# A minibinder on the face of an XRE-family helix-turn-helix domain

The surface covered by this binder was largely helical and polar, with a cluster of basic side chains, neighbouring glutamates, and a patch where histidine, proline, threonine and tyrosine offered room for packing. It belonged to a DNA-binding transcriptional regulator from Bacillaceae with an XRE-family helix-turn-helix domain.

Target sequence: MLRKPISKAVGERLRTIRKMKVLSQEELAHAAGLHPTYIGQLERGEKNPTIDTIDKVTSSLGISLSELFRLTENLKEDQSETILQLRSQINQLSEEDRKTIIKIIDVMVEWKEKTNNQAKERS

The binder had 64 residues arranged in three helices.

Starting sequence: SREEEFERFRRRFDRMMRREFGDRQDDISDEFYRENGLTAESEISEEEYYRMLARFIQEKYLNQ

A model of the two together, with the target as the first chain:
Amino acid sequence: MLRKPISKAVGERLRTIRKMKVLSQEELAHAAGLHPTYIGQLERGEKNPTIDTIDKVTSSLGISLSELFRLTENLKEDQSETILQLRSQINQLSEEDRKTIIKIIDVMVEWKEKTNNQAKERS
Amino acid sequence: SREEEFERFRRRFDRMMRREFGDRQDDISDEFYRENGLTAESEISEEEYYRMLARFIQEKYLNQ
Repeated sequence: MLRKPISKAVGERLRTIRKMKVLSQEELAHAAGLHPTYIGQLERGEKNPTIDTIDKVTSSLGISLSELFRLTENLKEDQSETILQLRSQINQLSEEDRKTIIKIIDVMVEWKEKTNNQAKERS
Repeated sequence: SREEEFERFRRRFDRMMRREFGDRQDDISDEFYRENGLTAESEISEEEYYRMLARFIQEKYLNQ
């Protein structure tokens, strides 16, 4: 269980940015026109905010929505050179070919998991 | 005006909280929410929230 829910990841990123701006949860809520408890709940991943609400918060922090999600995506996954190369190659394919590639990957992952489990059971 | 008076109070209070508690502010706010059953759906004004928080701080952390 290494991956976090997106709401938790976004909340943690917002908390980091808020602290960099030296703002309390209450101060940010005030600036964004939100209930005083909202920021704490949002940062803990306890909210499913609307896009409009997230826009109010990021505007108050002086960042854009795209900046927030770009930063959150980068914290979510480590991007190796191999993954970036794969994405570039897949982006050049038709939708039909992409679907075929996904099925091939699924088979490879399933086969690898089956082989690993058999080795583990016999160890 | 009343709004202006509250804004002056809010700014002074926020500054005091930062000075006295620093990084502990988040934990203290969480404790306050939980002990008082407060959520974003609660029907209280910002001014009432700050008044309740100020009383909580005085009683639990400043003993005055």

All structures were computed, and every verdict on binding came from a prediction of the interface, not a measurement. A script chose the swaps, always in the binder, and applied them to the best design so far.

## The second and third helices

With Tyr33 to Gln, the binder was predicted to bind better. In its second helix, tyrosine had hydrogen-bonded to target Gln25 and rested against target Thr37. The smaller, more flexible glutamine kept only the packing, so the contacts did not explain the gain. Gln33 was carried forward.

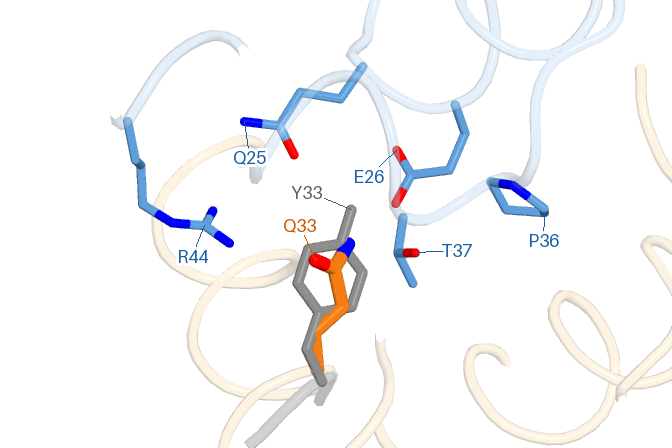
Tyr33 to Gln near target Gln25, Thr37 and Arg44, with the old side chain gray, the new one orange and target residues blue. These views use one predicted model apiece and draw its polar contacts as dashes; the discussion ignores those that don't recur across predictions.

Glu46 to Val with Tyr49 to Arg made for a far worse binder in the prediction, with no reliable placement on the target. From the third helix, Glu46 had hydrogen-bonded to target His30, while Tyr49 had bonded to target Glu26 and covered target Pro36 and Thr37. Valine's side chain cannot hydrogen-bond and arginine lacks the ring, so either swap could have been responsible.

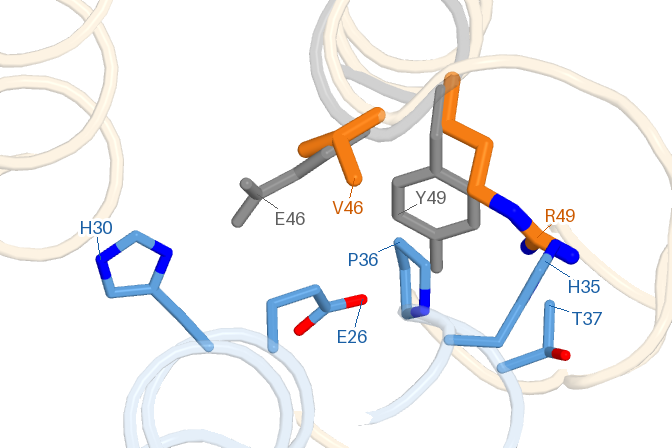
Tyr49 to Arg and Glu46 to Val, overlaid on the earlier pose beside target Glu26, His30 and Pro36.

## The binder loop and the helices around it

After Ala40 to Thr and Tyr50 to His, the binder was expected to bind more loosely. In the loop, Ala40 had nestled against target His35 and Tyr38, its backbone bonding to target Thr37 and Gln41. Threonine gave up the His35 and Thr37 contacts and reached target Lys47, which lost its salt bridge to binder Glu41. His50 lay against target Glu26 as tyrosine had. The loop looked the likelier cause, though neither swap was isolated.

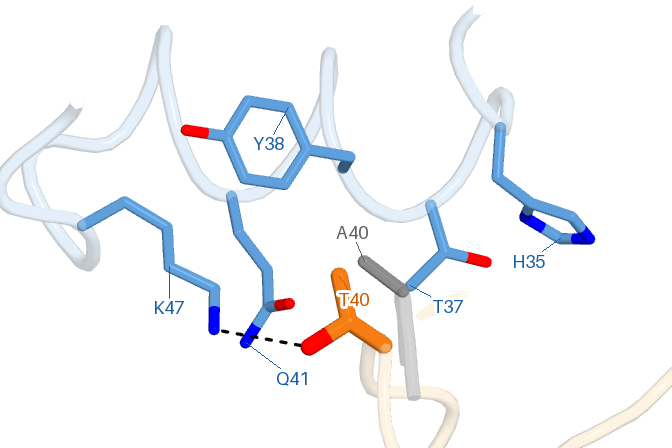
Ala40 to Thr among target His35, Tyr38, Gln41 and Lys47.

Arg10 to Tyr with Asp30 to Pro rendered predicted binding far weaker, leaving no dependable pose. Arg10, in the first helix, had hydrogen-bonded to target His30, and Asp30, in the second, had formed salt bridges with target Arg15 and Arg44. Proline removed that charge and may have distorted the helix, but its effect could not be separated from tyrosine's.

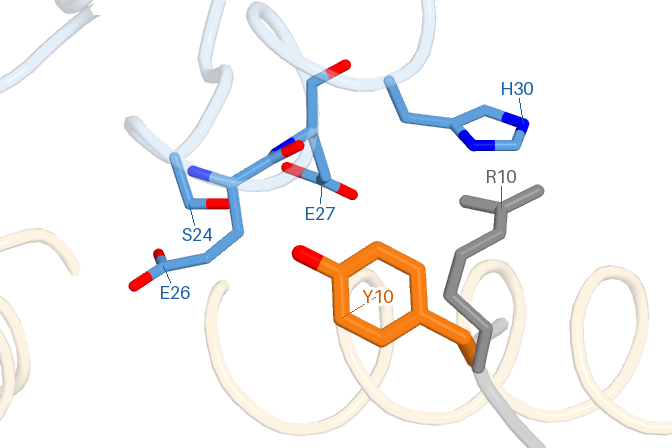
Arg10 to Tyr, overlaid on the earlier pose near target Glu27 and His30.

The Ala40 to Gly design performed worse in the prediction than the best design so far. Without the methyl group, this position no longer touched target His35 or Tyr38 and kept only its backbone bond to target Gln41. Binder Thr39 and Ser42 also lost backbone bonds, and new packing by binder Leu38, Ile44 and Tyr49 apparently did not compensate.

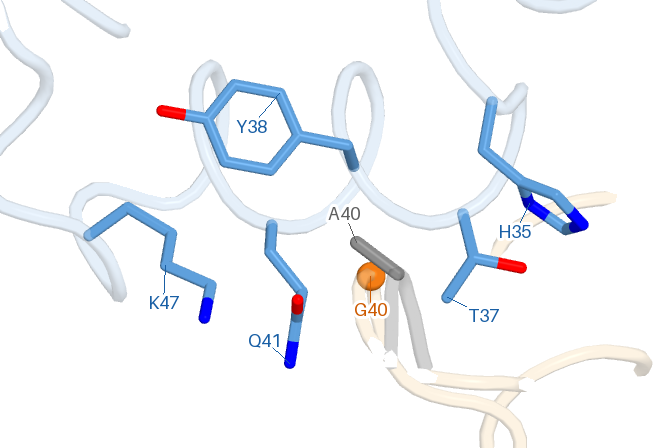
Ala40 to Gly beside target His35, Tyr38 and Gln41.

When Ser29 to Lys and Ala40 to Arg were made together, the binder was predicted to bind far worse, and its position became uncertain. Ser29 had hydrogen-bonded from the second helix to target Glu26, and Ala40 had fitted closely against target His35 and Tyr38. A long cationic side chain may have crowded either site.

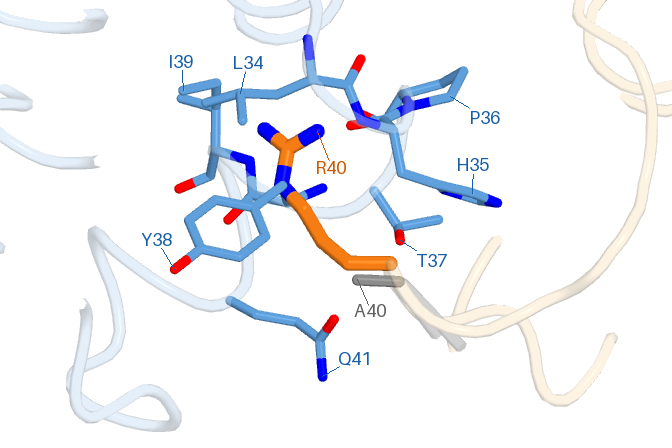
Ala40 to Arg, overlaid on the earlier pose among target His35, Thr37, Tyr38 and Gln41.

Glu7 to Asn made for essentially unchanged predicted binding and was not kept. Both side chains only grazed target His30 from the first helix, suggesting that the charge mattered little there. Binder Ala40 lost its backbone bond to target Thr37 without evident cost.

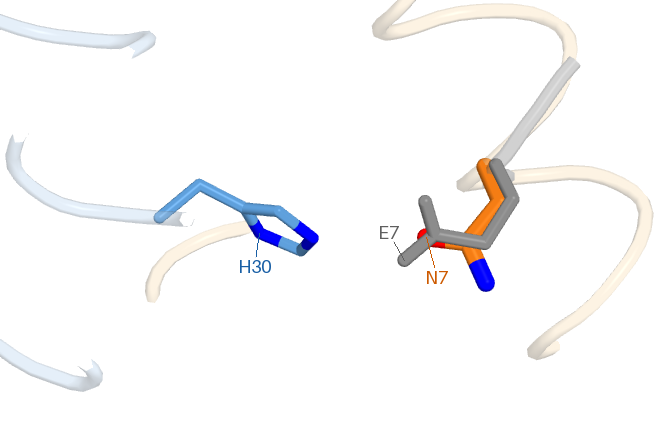
Glu7 to Asn near target His30.

After Thr39 to Asp, the binder was expected to bind about as before. This loop residue held target Thr37 through its backbone, which aspartate could do equally well. Binder Ala40 slipped out of contact with target Tyr38, and the swap was not carried forward.

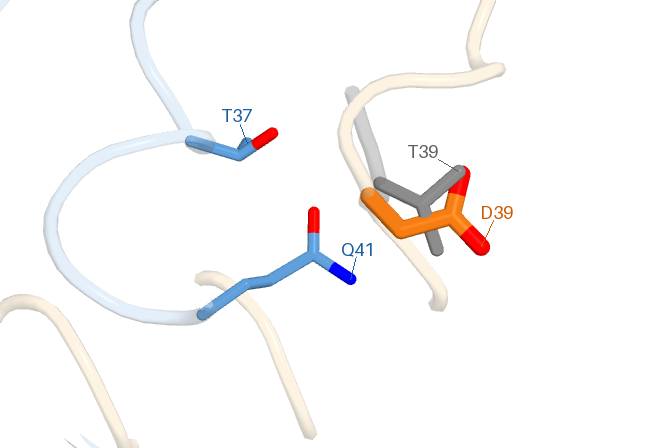
Thr39 to Asp beside target Thr37 and Gln41.

Ala40 to His rendered the binder less potent in the prediction. Like threonine, histidine left target His35 and Thr37 and hydrogen-bonded to target Lys47, whose salt bridge with binder Glu41 again disappeared. Binder Ser42 also lost its backbone bond to target His35. The larger side chain seemed to gain contacts at its neighbours' expense.

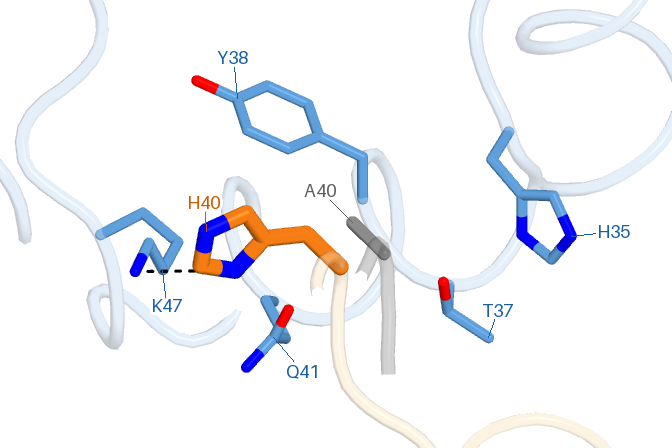
Ala40 to His among target His35, Tyr38 and Lys47.

The design combining Gln33 to Tyr with Ala40 to Ser was computed to perform worse than the best design so far. Tyrosine regained its bond to target Gln25 and added another to the backbone of target Pro36. Serine bonded to target Gln41 and Lys47 but left target His35. Salt bridges from binder Asp30 to target Arg15 and from binder Glu41 to target Lys47 were lost, perhaps outweighing the new bonds.

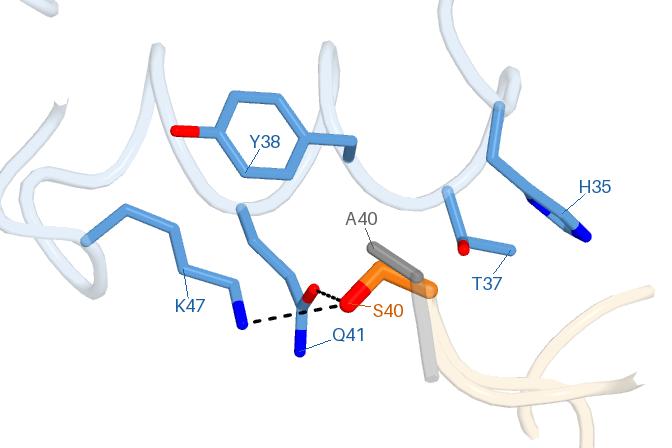
Ala40 to Ser beside target Tyr38, Gln41 and Lys47.

With Met17 to Phe and Ala40 to Gly, the binder was predicted to bind better, and both swaps were carried forward. In the first helix, methionine had made no lasting target contact, and phenylalanine only brushed target Glu26. Glycine again kept just the backbone bond to target Gln41, while binder Asp26, Leu38 and Ile44 gained packing against target Arg15, Thr37 and His35, respectively. Since glycine alone had done worse, the gain pointed to Phe17. Its slight contact explained little, although the ring might have improved packing within the binder.

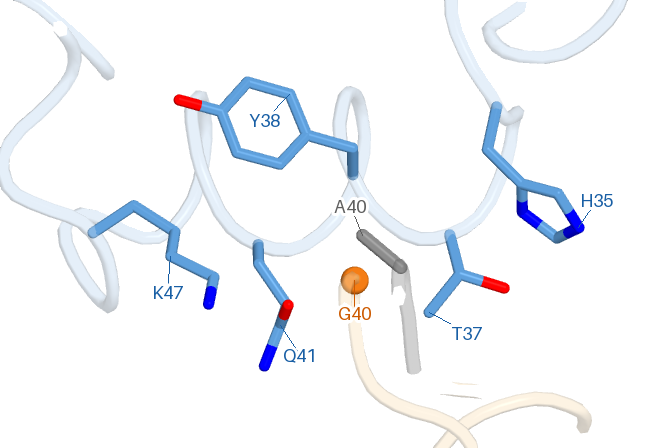
Ala40 to Gly near target His35, Thr37 and Gln41.

## The helical faces on and away from the target

Asn36 to Tyr with Met52 to Gln made for about the same predicted binding, and neither was kept. These positions, in the second and third helices, had no persistent target contact before or after. Binder Ile44 lost its packing against target His35 with little apparent effect.

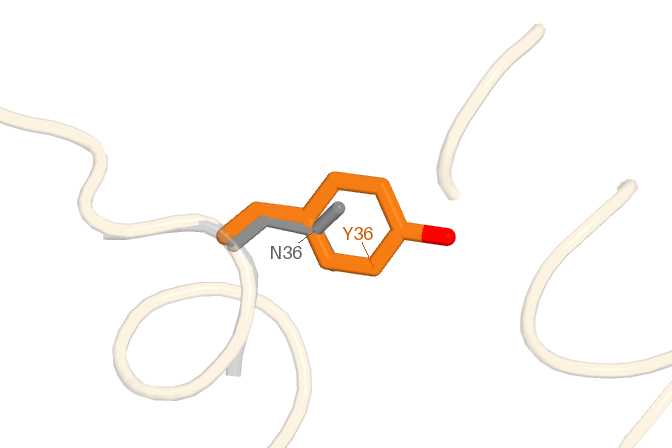
Asn36 to Tyr, with no target residue near enough to be drawn.

After Glu46 to Tyr, the binder was expected to hold the target more loosely. The ring lay against target His30 and Pro36, and the residue bonded to the backbone of target Glu26, but glutamate's hydrogen bond to His30 was gone. A carboxylate seemed to suit that histidine better than added aromatic surface did.

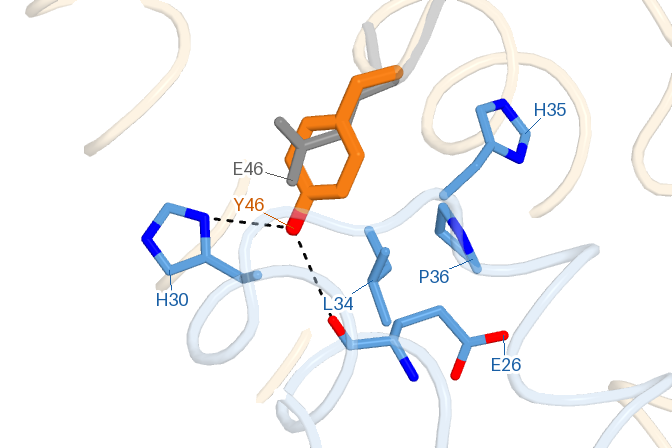
Glu46 to Tyr beside target Glu26, His30 and Pro36.

Glu46 to His with Tyr49 to Asn left the binder far less potent in the prediction. Histidine abandoned target His30 for target His35 and the backbone of target Leu34. Asparagine still touched target His35 and Pro36 but lost tyrosine's bond and packing with target Glu26, probably for lack of reach. Either loss could have contributed.

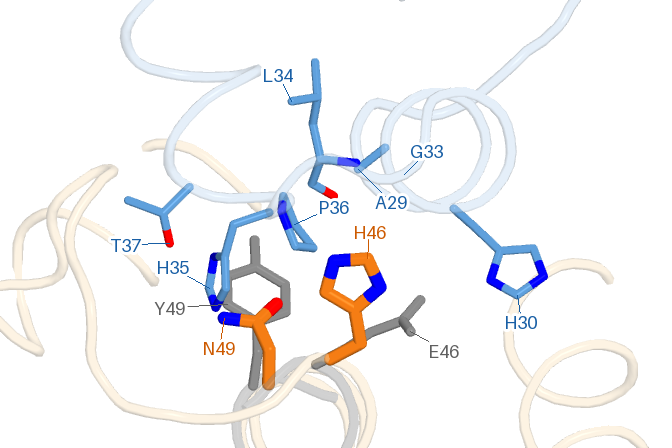
Tyr49 to Asn and Glu46 to His near target His30, Leu34, His35 and Pro36.

## The target's acidic and basic patches

The Asp14 to Tyr design was computed to perform far worse than the best design so far. In the first helix, aspartate had sat close to the like charge of target Glu27. Tyrosine removed that apparent repulsion and lay against target Glu26 and Glu27, so the contacts did not account for the large decline.

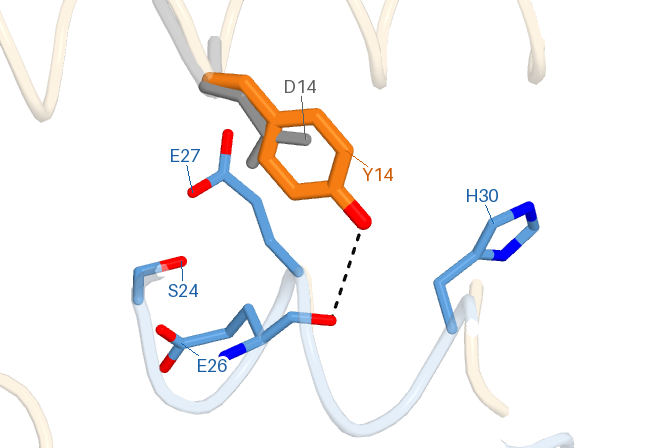
Asp14 to Tyr beside target Glu26 and Glu27.

When Glu7 to Thr and Tyr50 to Asp were made, the binder was predicted to bind far worse, and no trustworthy pose emerged. Glu7 had only skimmed target His30 and had tolerated asparagine, whereas Tyr50 had leaned on target Glu26 from the third helix. Placing an acid beside that glutamate was the more plausible cause, though it was not tested alone.

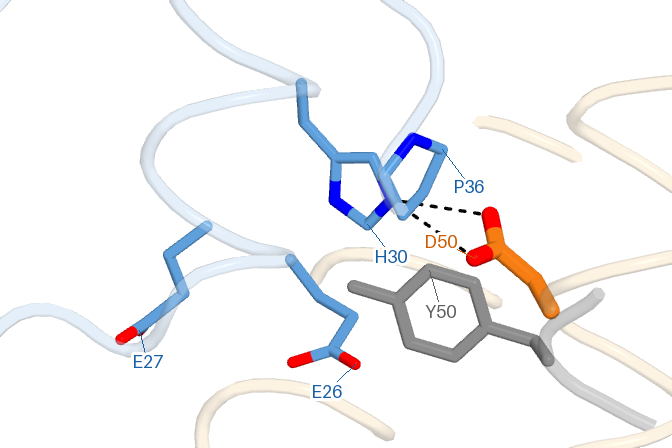
Tyr50 to Asp near target Glu26, Glu27 and His30.

Asp30 to Ile with Tyr50 to Phe made for far poorer predicted binding, without a settled placement. Asp30 had paired with target Arg15 and Arg44 and hydrogen-bonded to target Gln25, none of which a hydrocarbon side chain could do. Phenylalanine retained the ring that had met target Glu26, so suspicion fell mainly on isoleucine, without proof.

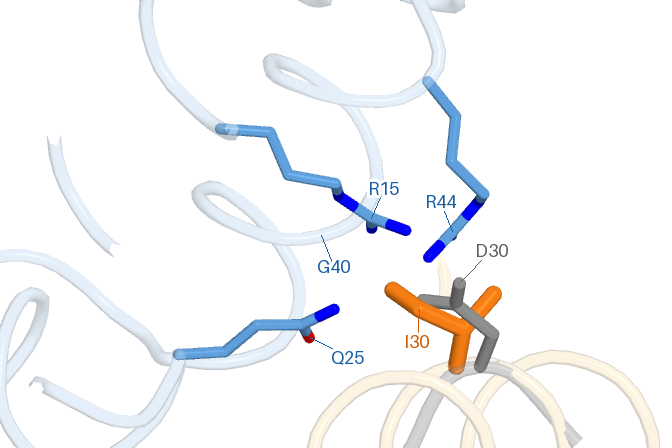
Asp30 to Ile, overlaid on the earlier pose among target Arg15, Gln25 and Arg44.

After Asp14 to Tyr and Asp26 to His, the binder was expected to bind far more loosely and could not be placed with confidence. Asp14 had adjoined target Glu27, while Asp26, in the second helix, had formed salt bridges with target Arg18 and Lys19. Removing that acid plausibly hurt, but Tyr14 alone had already caused a large decline.

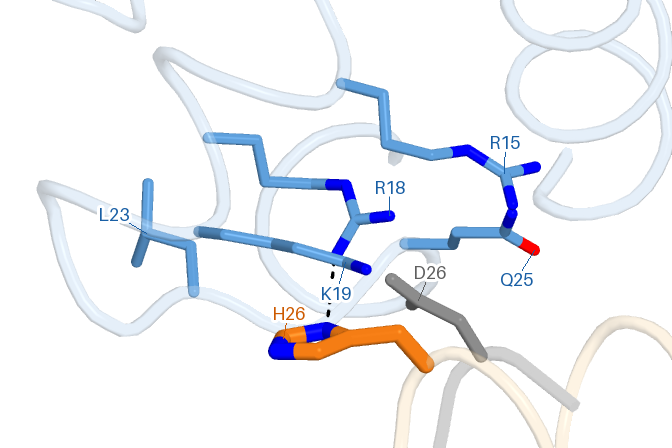
Asp26 to His near target Arg15, Arg18 and Lys19.

Asp30 to Ala with Glu46 to Phe rendered modelled binding far weaker, and the binder shifted on the target. Alanine kept none of aspartate's links to target Arg15, Gln25 and Arg44, and binder Gln33 lost the bonds it had by then formed with the latter two. Phenylalanine traded the hydrogen bond to target His30 for packing on and around it. Nonpolar contact apparently could not replace the combined polar losses.

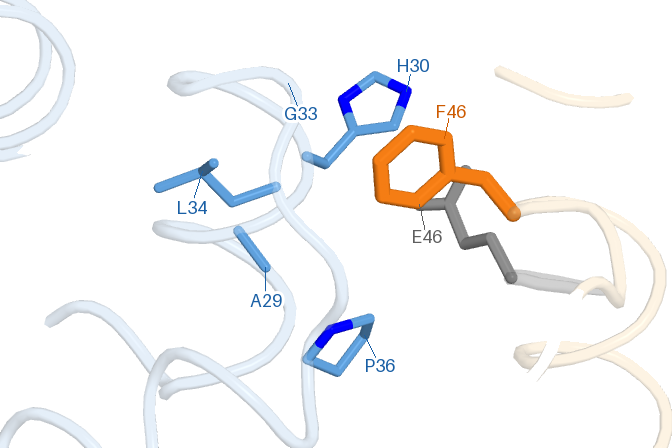
Glu46 to Phe beside target Ala29, His30, Gly33 and Leu34.

## The interface as a whole

The best design overall carried Tyr33 to Gln, Met17 to Phe and Ala40 to Gly. It was predicted to bind far better than the starting design, with a confidently modelled interface.

Final sequence: SREEEFERFRRRFDRMFRREFGDRQDDISDEFQRENGLTGESEISEEEYYRMLARFIQEKYLNQ

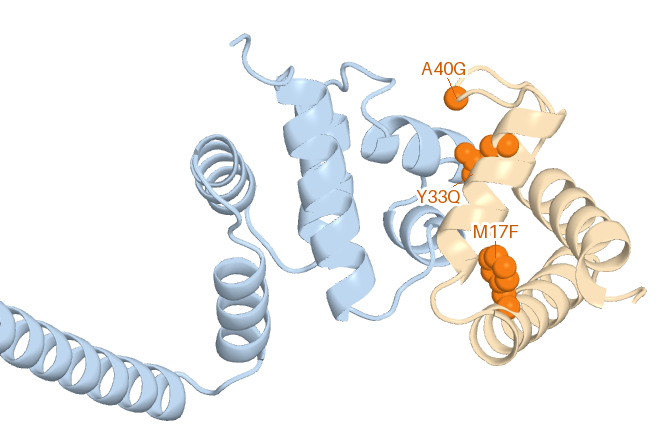
The whole final complex, with the target pale blue, the binder pale orange and side chains that differ from the start as orange spheres.

The predictions favored acids at binder positions 26 and 30, facing target Arg15, Arg18, Lys19 and Arg44, with glutamine nearby at 33. They also favored binder Glu46 and Arg10 as partners for target His30, and binder Ser29, Tyr49 and Tyr50 around target Glu26. Of these, only positions 33 and 46 were changed singly, so the case for the others rested on contacts and paired swaps. Salt bridges from binder Arg18 to target Glu27 and from binder Glu41 to target Lys47 were present but never tested directly.

At binder position 40, the predictions favored a small residue without a polar side chain: alanine alongside Met17, or glycine when accompanied by Phe17. Phenylalanine with alanine was never tried. Binder positions 7, 36, 39 and 52 each accepted a swap without clear gain or loss. The changes to avoid, by these predictions, were bulk at position 40, tyrosine at 14 or 46, and combinations that removed the acids facing the target's basic patch or the aromatic rings beside its Glu26.